User: The target is the small subunit of molybdopterin converting factor from unclassified Halobacteriales.

Target sequence: MRWKLFATLAETAGTSKLDVAADSAEPTLREAVDALLVAEPELETQLLDSEGELRSHIHLLCDGEDPFRAADGWETDVAAVDEIALFPPVTGG

Starting nanobody, numbered sequentially: DVQLQASGGGSVQAGGSLRLSCVASQNIDRFRILGWYRQVPGSQRERVALIAGSAIEYAGSVEGRFTISRDNAKNSIYLQMNNLKPEDSAVYYCRASRYEPYWGQGTQVTVSS

This is the structural model for those sequences.
């Protein structure tokens, strides 16, 4: 899975682009994010809240589409997705 | 709060094996990231092996020799360490996090040549 990380997320990971090997031929979004987190565990507090859900101001796009609005959220099949982009909260200044 | 109790360390000759265990005070299904780190005096803790869901990542120096696993029924995570080398000597810490990381107290592994 190709990940595109923006702003403070890229600073935490040390790169704006990250390739993470998939363990499954048909991964869910949850599984893809889990693979990202074992590769970059310091991203956990920036991406997830204390309940394990995506933080409300983080935007996640699978090939430009929001899977929490237009698909099955965490259970979305991402096998055909080329890139997942993560945008941090918008901050003033 | 969450408590993690690490055990299974000890002294072994190079080429030997040890199995580390870490028992959590809560159901380990509540955590997103589980794993093991190690620390040599004077150095920072380094990642050894992590699990999140079905995803597993190993440090390159231990890949093929160490195996991380978990048993949700026993609230436990394990590290099977085979073909141990003197370079593996360290205090091994288990870690669990859903948001903030929790750490075990550590267990000493000493590998003699």
């Amino acid at each position: 899975m190709r990940w595109k990380l923006f702003a403070t997320l890229a600073e935490t990971a040390g790169t704006s682009k990250l390739d993470v090997a998939a363990d499954s031929a048909e991964p869910t979004l949850r599984e893809a994010v889990d693979a990202l987190l074992v590769a970059e565990p310091e991203l956990e507090t920036q991406l997830l809240d204390s309940e394990g859900e995506l933080r409300s101001h983080i935007h996640l796009l699978c090939d430009g589409e929001d899977p929490f609005r237009a698909a099955d959220g965490w259970e979305t099949d991402v096998a055909a997705v080329d890139e997942i982009a993560l945008f941090p909260p918008v901050t003033g200044g | 709060d969450v408590q993690l109790q690490a055990s299974g360390g000890g002294s072994v000759q190079a080429g030997g094996s040890l199995r580390l265990s870490c028992v959590a005070s809560q159901n380990i299904d509540r955590f997103r990231i589980l794993g093991w780190y190690r620390q040599v005096p004077g150095s920072q803790r380094e990642r050894v092996a992590l699990i999140a869901g079905s995803a597993i990542e190993y440090a390159g120096s231990v890949e093929g020799r160490f195996t991380i696993s978990r048993d949700n029924a026993k609230n436990s995570i394990y590290l099977q360490m085979n073909n141990l080398k003197p370079e593996d000597s360290a205090v091994y810490y288990c870690r669990a996090s859903r948001y903030e990381p929790y750490w075990g107290q550590g267990t000493q592994v000493t590998v003699s040549s």

All structures and binding effects discussed here are computed, not measured in a laboratory.

What does A55P do to the nanobody?

Reply: A55, in CDR2, rests against D34, A35 and V38 on a target helix. With proline there, predicted affinity falls sharply and the model finds no reliable binding pose. Proline's ring restricts the backbone and removes an amide hydrogen, which may distort a loop that needs to lie close to the helix. The starting design remains the parent, the design that each new mutation builds on.

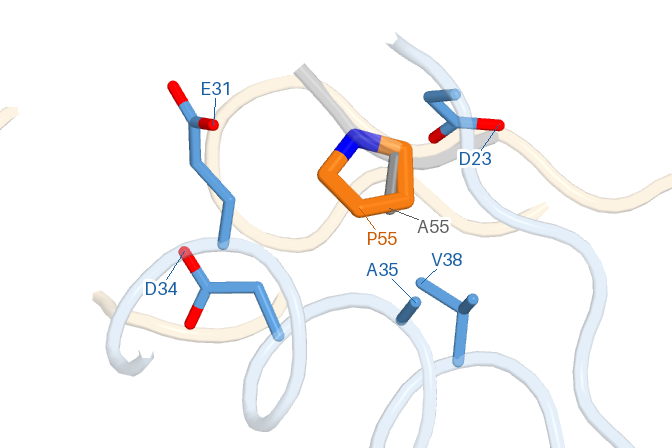
A55P near target D34, A35 and V38, with the old side chain gray, the new one orange and target residues blue. In every panel, a dashed line is a polar contact in that particular model; the text follows the consensus of the predictions, so the two can differ.

User: What about L50Y+S97K?

Reply: L50, in CDR2, sits against the target's V38 and P41, while S97, in CDR3, hydrogen-bonds to target E44. This variant ranks far lower, with no convincing pose, and is dropped. Both replacements are larger and could crowd the interface, but their effects cannot be separated.

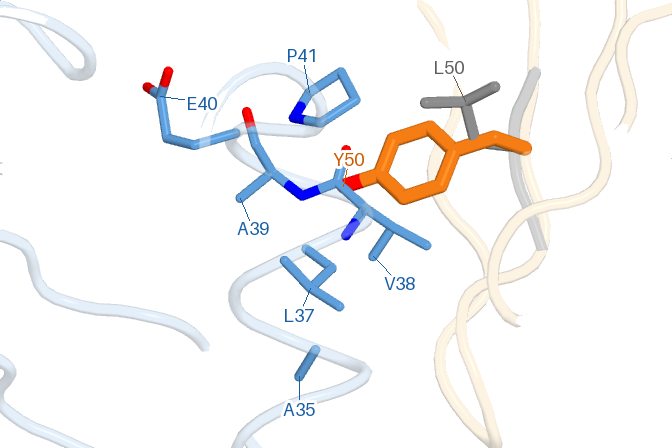
L50Y overlaid on the parent's pose, near target V38 and P41.

User: How does I56L+S97T fare?

Reply: I56, in CDR2, only grazes target D23 and V38, and S97 has its hydrogen bond to E44. Conservative as both mutations look, predicted binding is much weaker, and the complex cannot be modelled with confidence. Threonine keeps the hydroxyl but adds a methyl group that may not fit. Leucine could instead be disturbing CDR2. The parent stays.

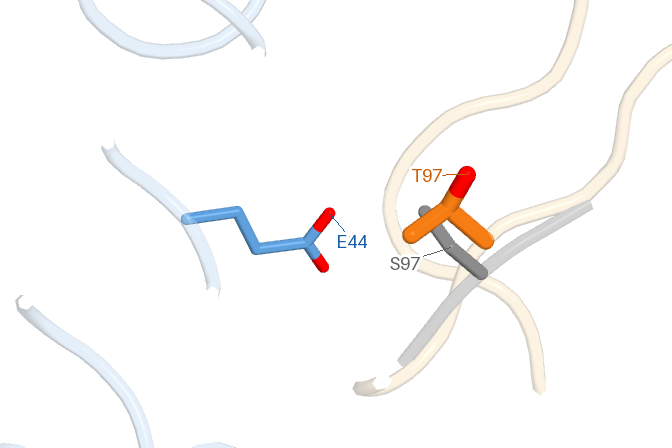
S97T beside target E44.

User: And I33T+L50Y?

Reply: I33, in CDR1, contacts target L37, P41 and E44, next to where L50 meets V38 and P41. The pair underperforms badly in silico and yields no dependable pose, so it is set aside. Threonine offers less nonpolar surface to this largely hydrophobic patch, and tyrosine may be too bulky. Either could be responsible.

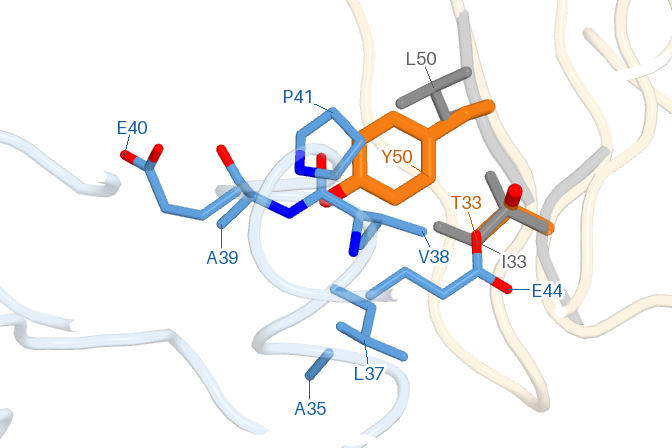
I33T+L50Y overlaid on the parent's pose, near target L37, V38, P41 and E44.

User: What happens with S54T+Y99S?

Reply: S54, in CDR2, brushes target D23 and E31, and Y99, in CDR3, lies against T45, D49 and S50. Predicted affinity rises substantially, making this the new parent.

T54 keeps the same faint contacts. S99 hydrogen-bonds to target R55 and the backbone of L48, and its own backbone bonds to E44. Binder R47 also gains contact with target P41, and binder R98 with S50. A compact residue at 99 plausibly lets CDR3 settle closer, though a contribution from S54T cannot be excluded.

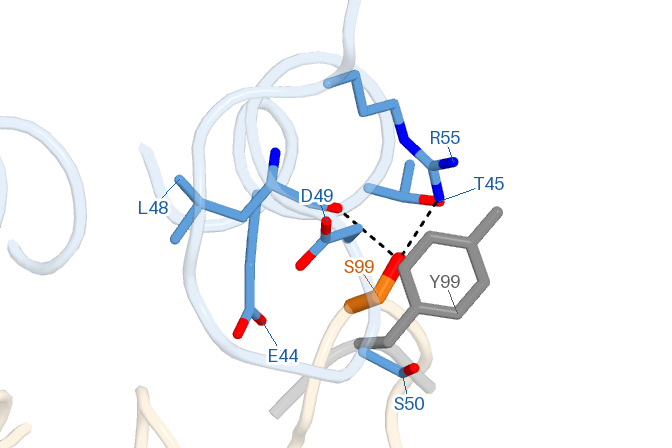
Y99S among target E44, T45, L48, D49, S50 and R55.

User: What does S97R+E100R do to that parent?

Reply: In CDR3, S97 hydrogen-bonds to target E44 and E100 to target T45. The variant ranks far lower and has no trustworthy pose, so the parent stands. Positive charge might seem suited to an acidic target, but two long arginines probably cannot reproduce these short-range bonds.

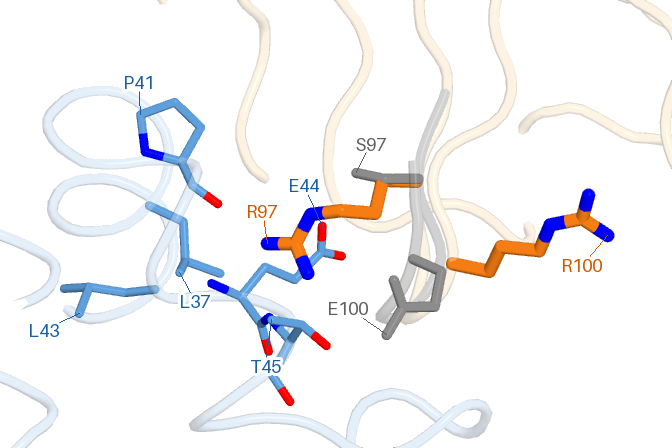
S97R+E100R overlaid on the parent's pose, near target E44 and T45.

User: What about E57N?

Reply: E57, in CDR2, lies against target V38 and A39. Predicted binding is stronger with asparagine, and the mutation is carried forward. N57 touches only V38, while binder R32 loses contact with target L37 and binder R47 with P41, so added contacts do not explain the gain. The likelier benefit is removing a negative charge from beside nonpolar residues on an acidic protein.

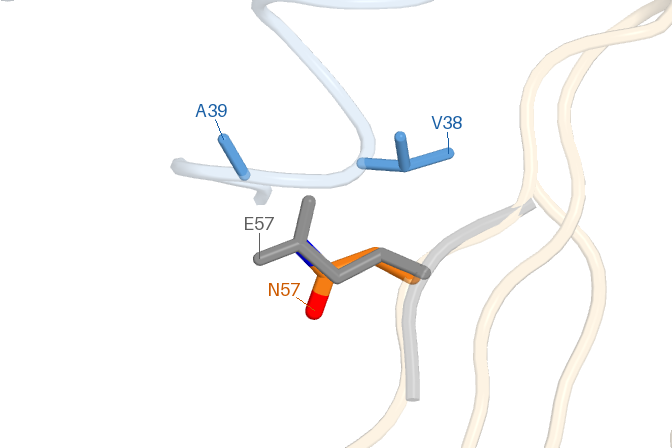
E57N beside target V38 and A39.

User: How does I33L+R98N compare?

Reply: I33 contacts target L37, P41 and E44, while R98, in CDR3, only skims E44 and S50. Predicted affinity is essentially unchanged, and the parent is kept.

L33 trades L37 for V38. N98 hydrogen-bonds to the backbone of target S50 and also touches E51 and G52. Binder R32 reaches target L48 and binder R95 forms a salt bridge with E44, but S99 loses its backbone bond to E44. Gains and losses may be cancelling.

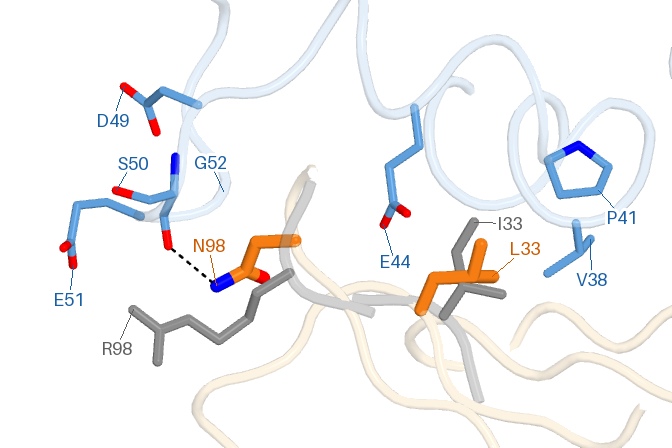
I33L+R98N near target V38, P41, E44, S50, E51 and G52.

User: And I51F?

Reply: I51, in CDR2, makes only marginal contact with target V38. Phenylalanine ranks far lower and is not kept. F51 is just as marginal. Elsewhere, binder R95 gains a salt bridge to E44 and a hydrogen bond to the backbone of P41, while S99 loses its backbone bond to E44. These contacts hardly explain so large a drop. Position 51 usually points into a nanobody's core, so the ring may disturb the support for CDR2.

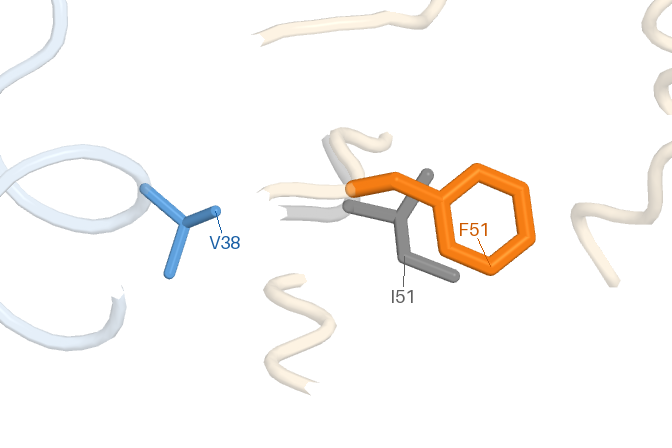
I51F near target V38.

User: What does L50R do?

Reply: L50 covers the target's V38 and P41. With arginine, predicted binding is far weaker and no credible pose emerges, so leucine stays. This single mutation shows that position 50 is sensitive in its own right. A long, charged side chain probably fits poorly against these nonpolar residues.

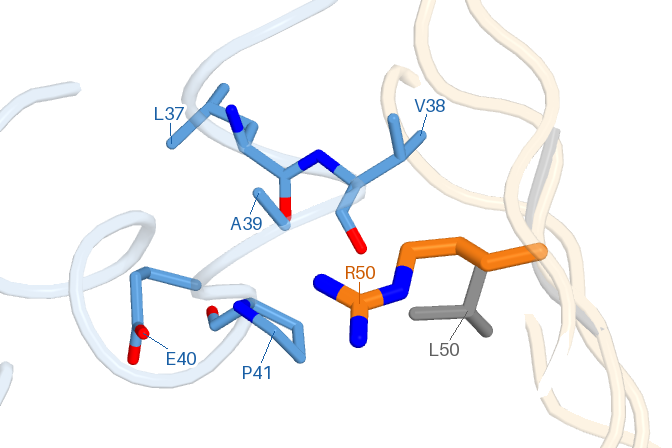
L50R overlaid on the parent's pose, near target V38 and P41.

User: What about G53K+R98T?

Reply: G53, in CDR2, lightly touches target D34, and R98 lightly touches E44 and S50. The variant underperforms in silico and is dropped.

K53 finds no lasting partner, and T98 only brushes E44, D49 and S50. Binder A55 loses D34 and V38, and I33 shifts from P41 to V38, although T54 gains contact with E31 and R95 a salt bridge to E44. Replacing glycine may reshape CDR2, but R98T could share the blame.

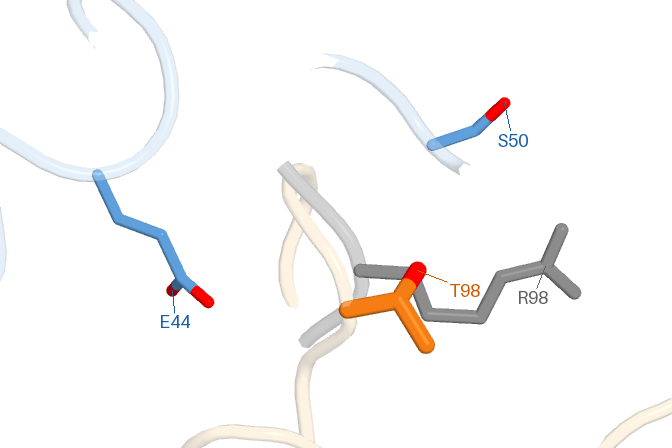
R98T near target E44 and S50.

User: How does L50N+S99P turn out?

Reply: L50 sits on target V38 and P41, while S99 touches D49 and hydrogen-bonds to E44, L48 and R55. The variant ranks about level with the parent, which is retained.

N50 gives up P41 but stays against V38 and hydrogen-bonds to its backbone. P99 replaces serine's bonds with close contacts to E44, T45, D49 and S50, and binder R32 gains L48. Compact size may matter more than exact chemistry at both positions, though one mutation could be masking the other's cost.

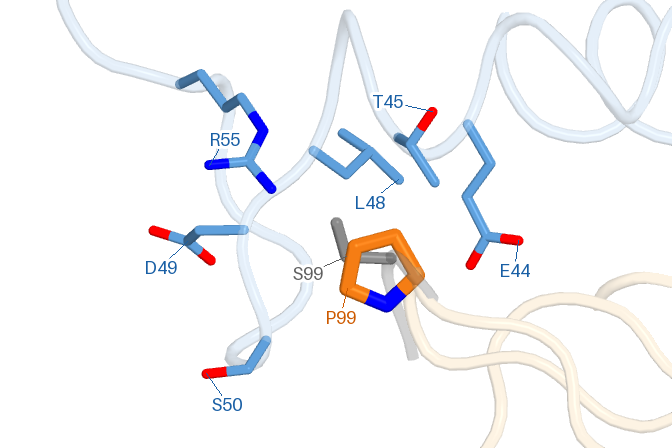
S99P among target E44, T45, L48, D49, S50 and R55.

User: What happens with A52H?

Reply: A52, in CDR2, sits against target D34. Predicted affinity drops steeply, and the model cannot place the nanobody with confidence. Histidine could in principle bond to aspartate, but there is probably room for little more than a methyl group this close to the helix. Alanine stays.

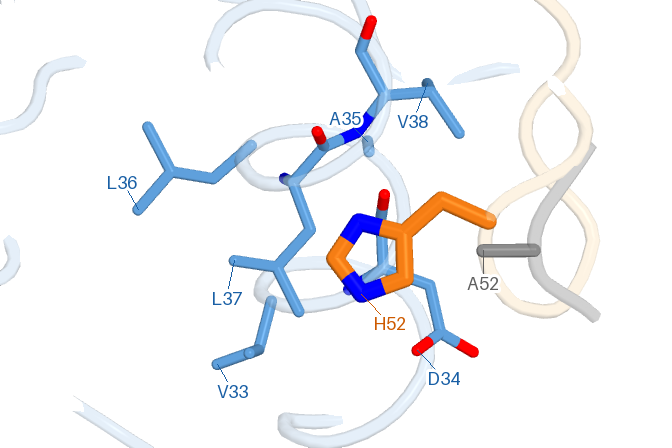
A52H overlaid on the parent's pose, near target D34, A35 and V38.

User: What does I33L do on its own?

Reply: The parent's I33 contacts target L37, P41 and E44. Leucine ranks lower and is not adopted. Again L33 swaps L37 for V38, S99 loses its backbone bond to E44, and R95 gains a salt bridge there. Binder R98 also reaches E51 and G52. Isoleucine's branching seems to fit this patch better. Because I33L+R98N comes out level against the same parent, R98N appears to offset leucine's cost.

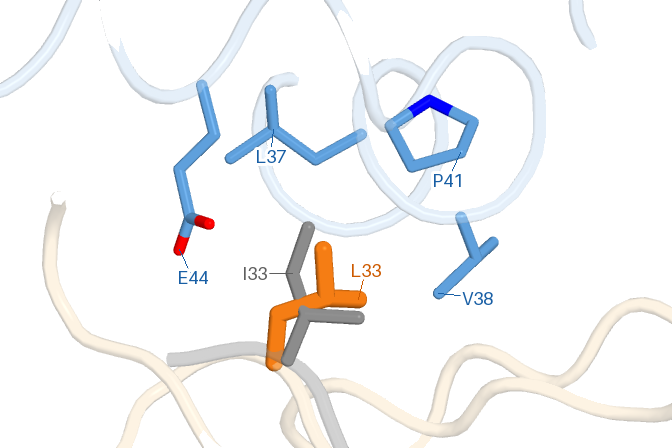
I33L near target L37, V38, P41 and E44.

User: And L50F+S97Y?

Reply: L50 meets target V38 and P41, and S97 bonds to E44. With two aromatic rings in their place, predicted binding is much weaker and the pose is unresolved, so the parent is unchanged. Crowding is the likely cause, in line with the other large replacements at these positions, though neither mutation is isolated here.

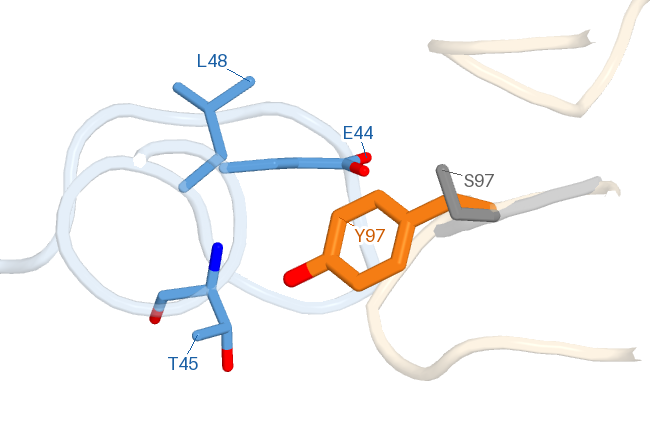
S97Y overlaid on the parent's pose, near target E44, T45 and L48.

User: What about R30S+T54K?

Reply: The binder's R30, in CDR1, has no consistent target contact, and T54 just grazes target D23. This variant outperforms the parent in silico and replaces it.

S30 likewise stays clear of the target, but K54 lies against E31 and forms a salt bridge with it. Binder R32 also gains contact with L48. Lysine reaching an acidic residue at the interface's edge is the most plausible explanation, although R30S may contribute indirectly.

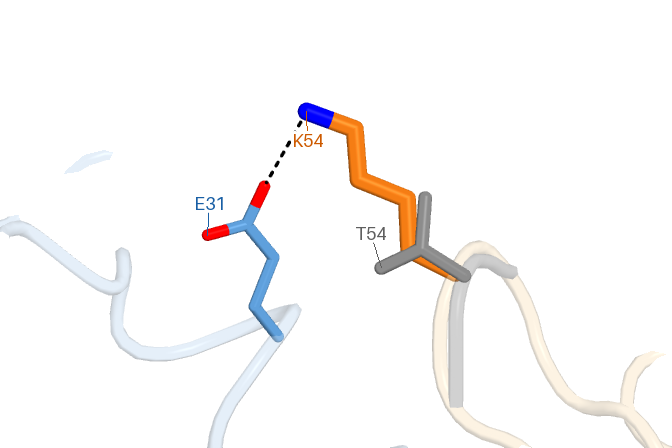
T54K beside target E31.

User: How does G53H+S99R fare?

Reply: G53 skims target D34, and S99 touches D49 while hydrogen-bonding to E44, L48 and R55. Predicted affinity falls a long way, and the variant is discarded.

H53 gains a hydrogen bond to D34, but binder R32 loses its salt bridge there and its contact with target R30, and A55 loses V38. R99 bonds to the backbones of T45 and L48 and touches D49 and S50, yet brings its positive charge near target R55. Repulsion and displaced contacts could each outweigh the new bonds.

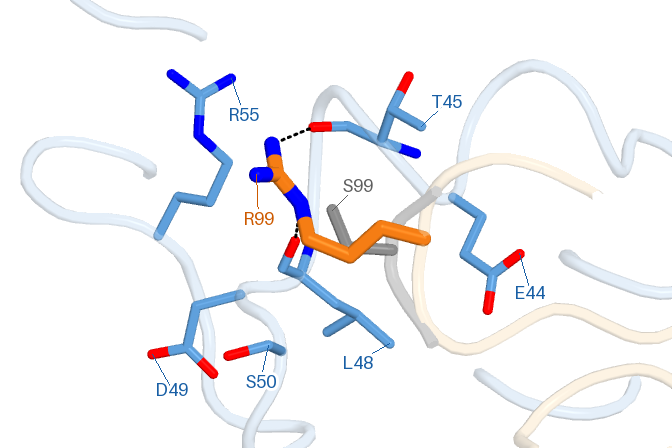
S99R among target E44, T45, L48, D49, S50 and R55.

User: What does R32L+I56M do?

Reply: R32, in CDR1, forms a salt bridge with target D34 and lies against L37, E44, L48 and the similarly charged R30. I56 faintly touches D23 and V38. The pair ranks far lower, leaving the parent in place.

L32 contacts E44, L48 and G52 but cannot form the salt bridge, and M56 only grazes V38. The bridge from K54 to E31 and the bond from E100 to T45 also disappear. R32 probably anchors the interface despite the nearby like charge, though I56M may add to the loss.

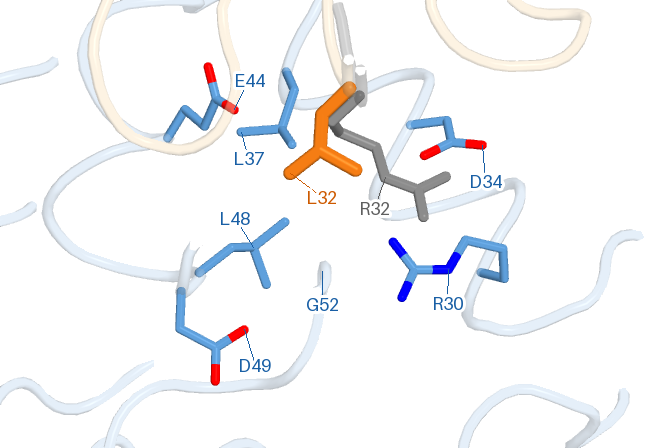
R32L among target R30, D34, L37, E44, L48 and G52.

User: Which design is best overall, and what does this target want from a binder?

Reply: The best carries R30S+S54K+E57N+Y99S relative to the start. Its predicted binding is much stronger, and its interface is modelled with confidence.

Final sequence: DVQLQASGGGSVQAGGSLRLSCVASQNIDSFRILGWYRQVPGSQRERVALIAGKAINYAGSVEGRFTISRDNAKNSIYLQMNNLKPEDSAVYYCRASRSEPYWGQGTQVTVSS

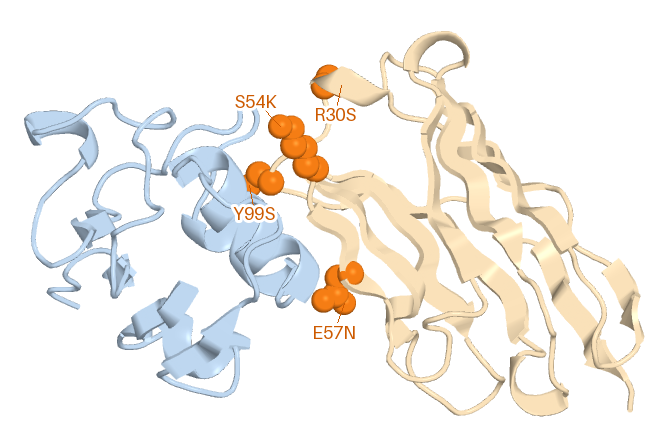
The final complex, with the target pale blue, the binder pale orange and side chains that differ from the start as orange spheres.

The predictions favor a close fit over the target's L37, V38 and P41, with isoleucine at binder position 33 and a medium-sized residue at 50. Leucine serves there, and asparagine is tolerated alongside S99P. Alanines at 52 and 55 suit the tight approach to the helix, and neutral asparagine is preferred to glutamate at 57.

Around that patch, they favor positive charges that reach specific acidic partners, with R32 meeting target D34 and K54 meeting E31. In CDR3 they favor S97 bonding to target E44, E100 bonding to T45, and a compact residue such as serine at 99, near L48 and R55.

They disfavor long or aromatic side chains at 50, aromatic rings at 51 and 52, and proline at 55. Replacing G53, I56 or S97, or putting arginine at 99, also looks risky, though that evidence comes only from paired mutations. Although this target is acidic, added positive charge appears to help only where it has both room and a partner.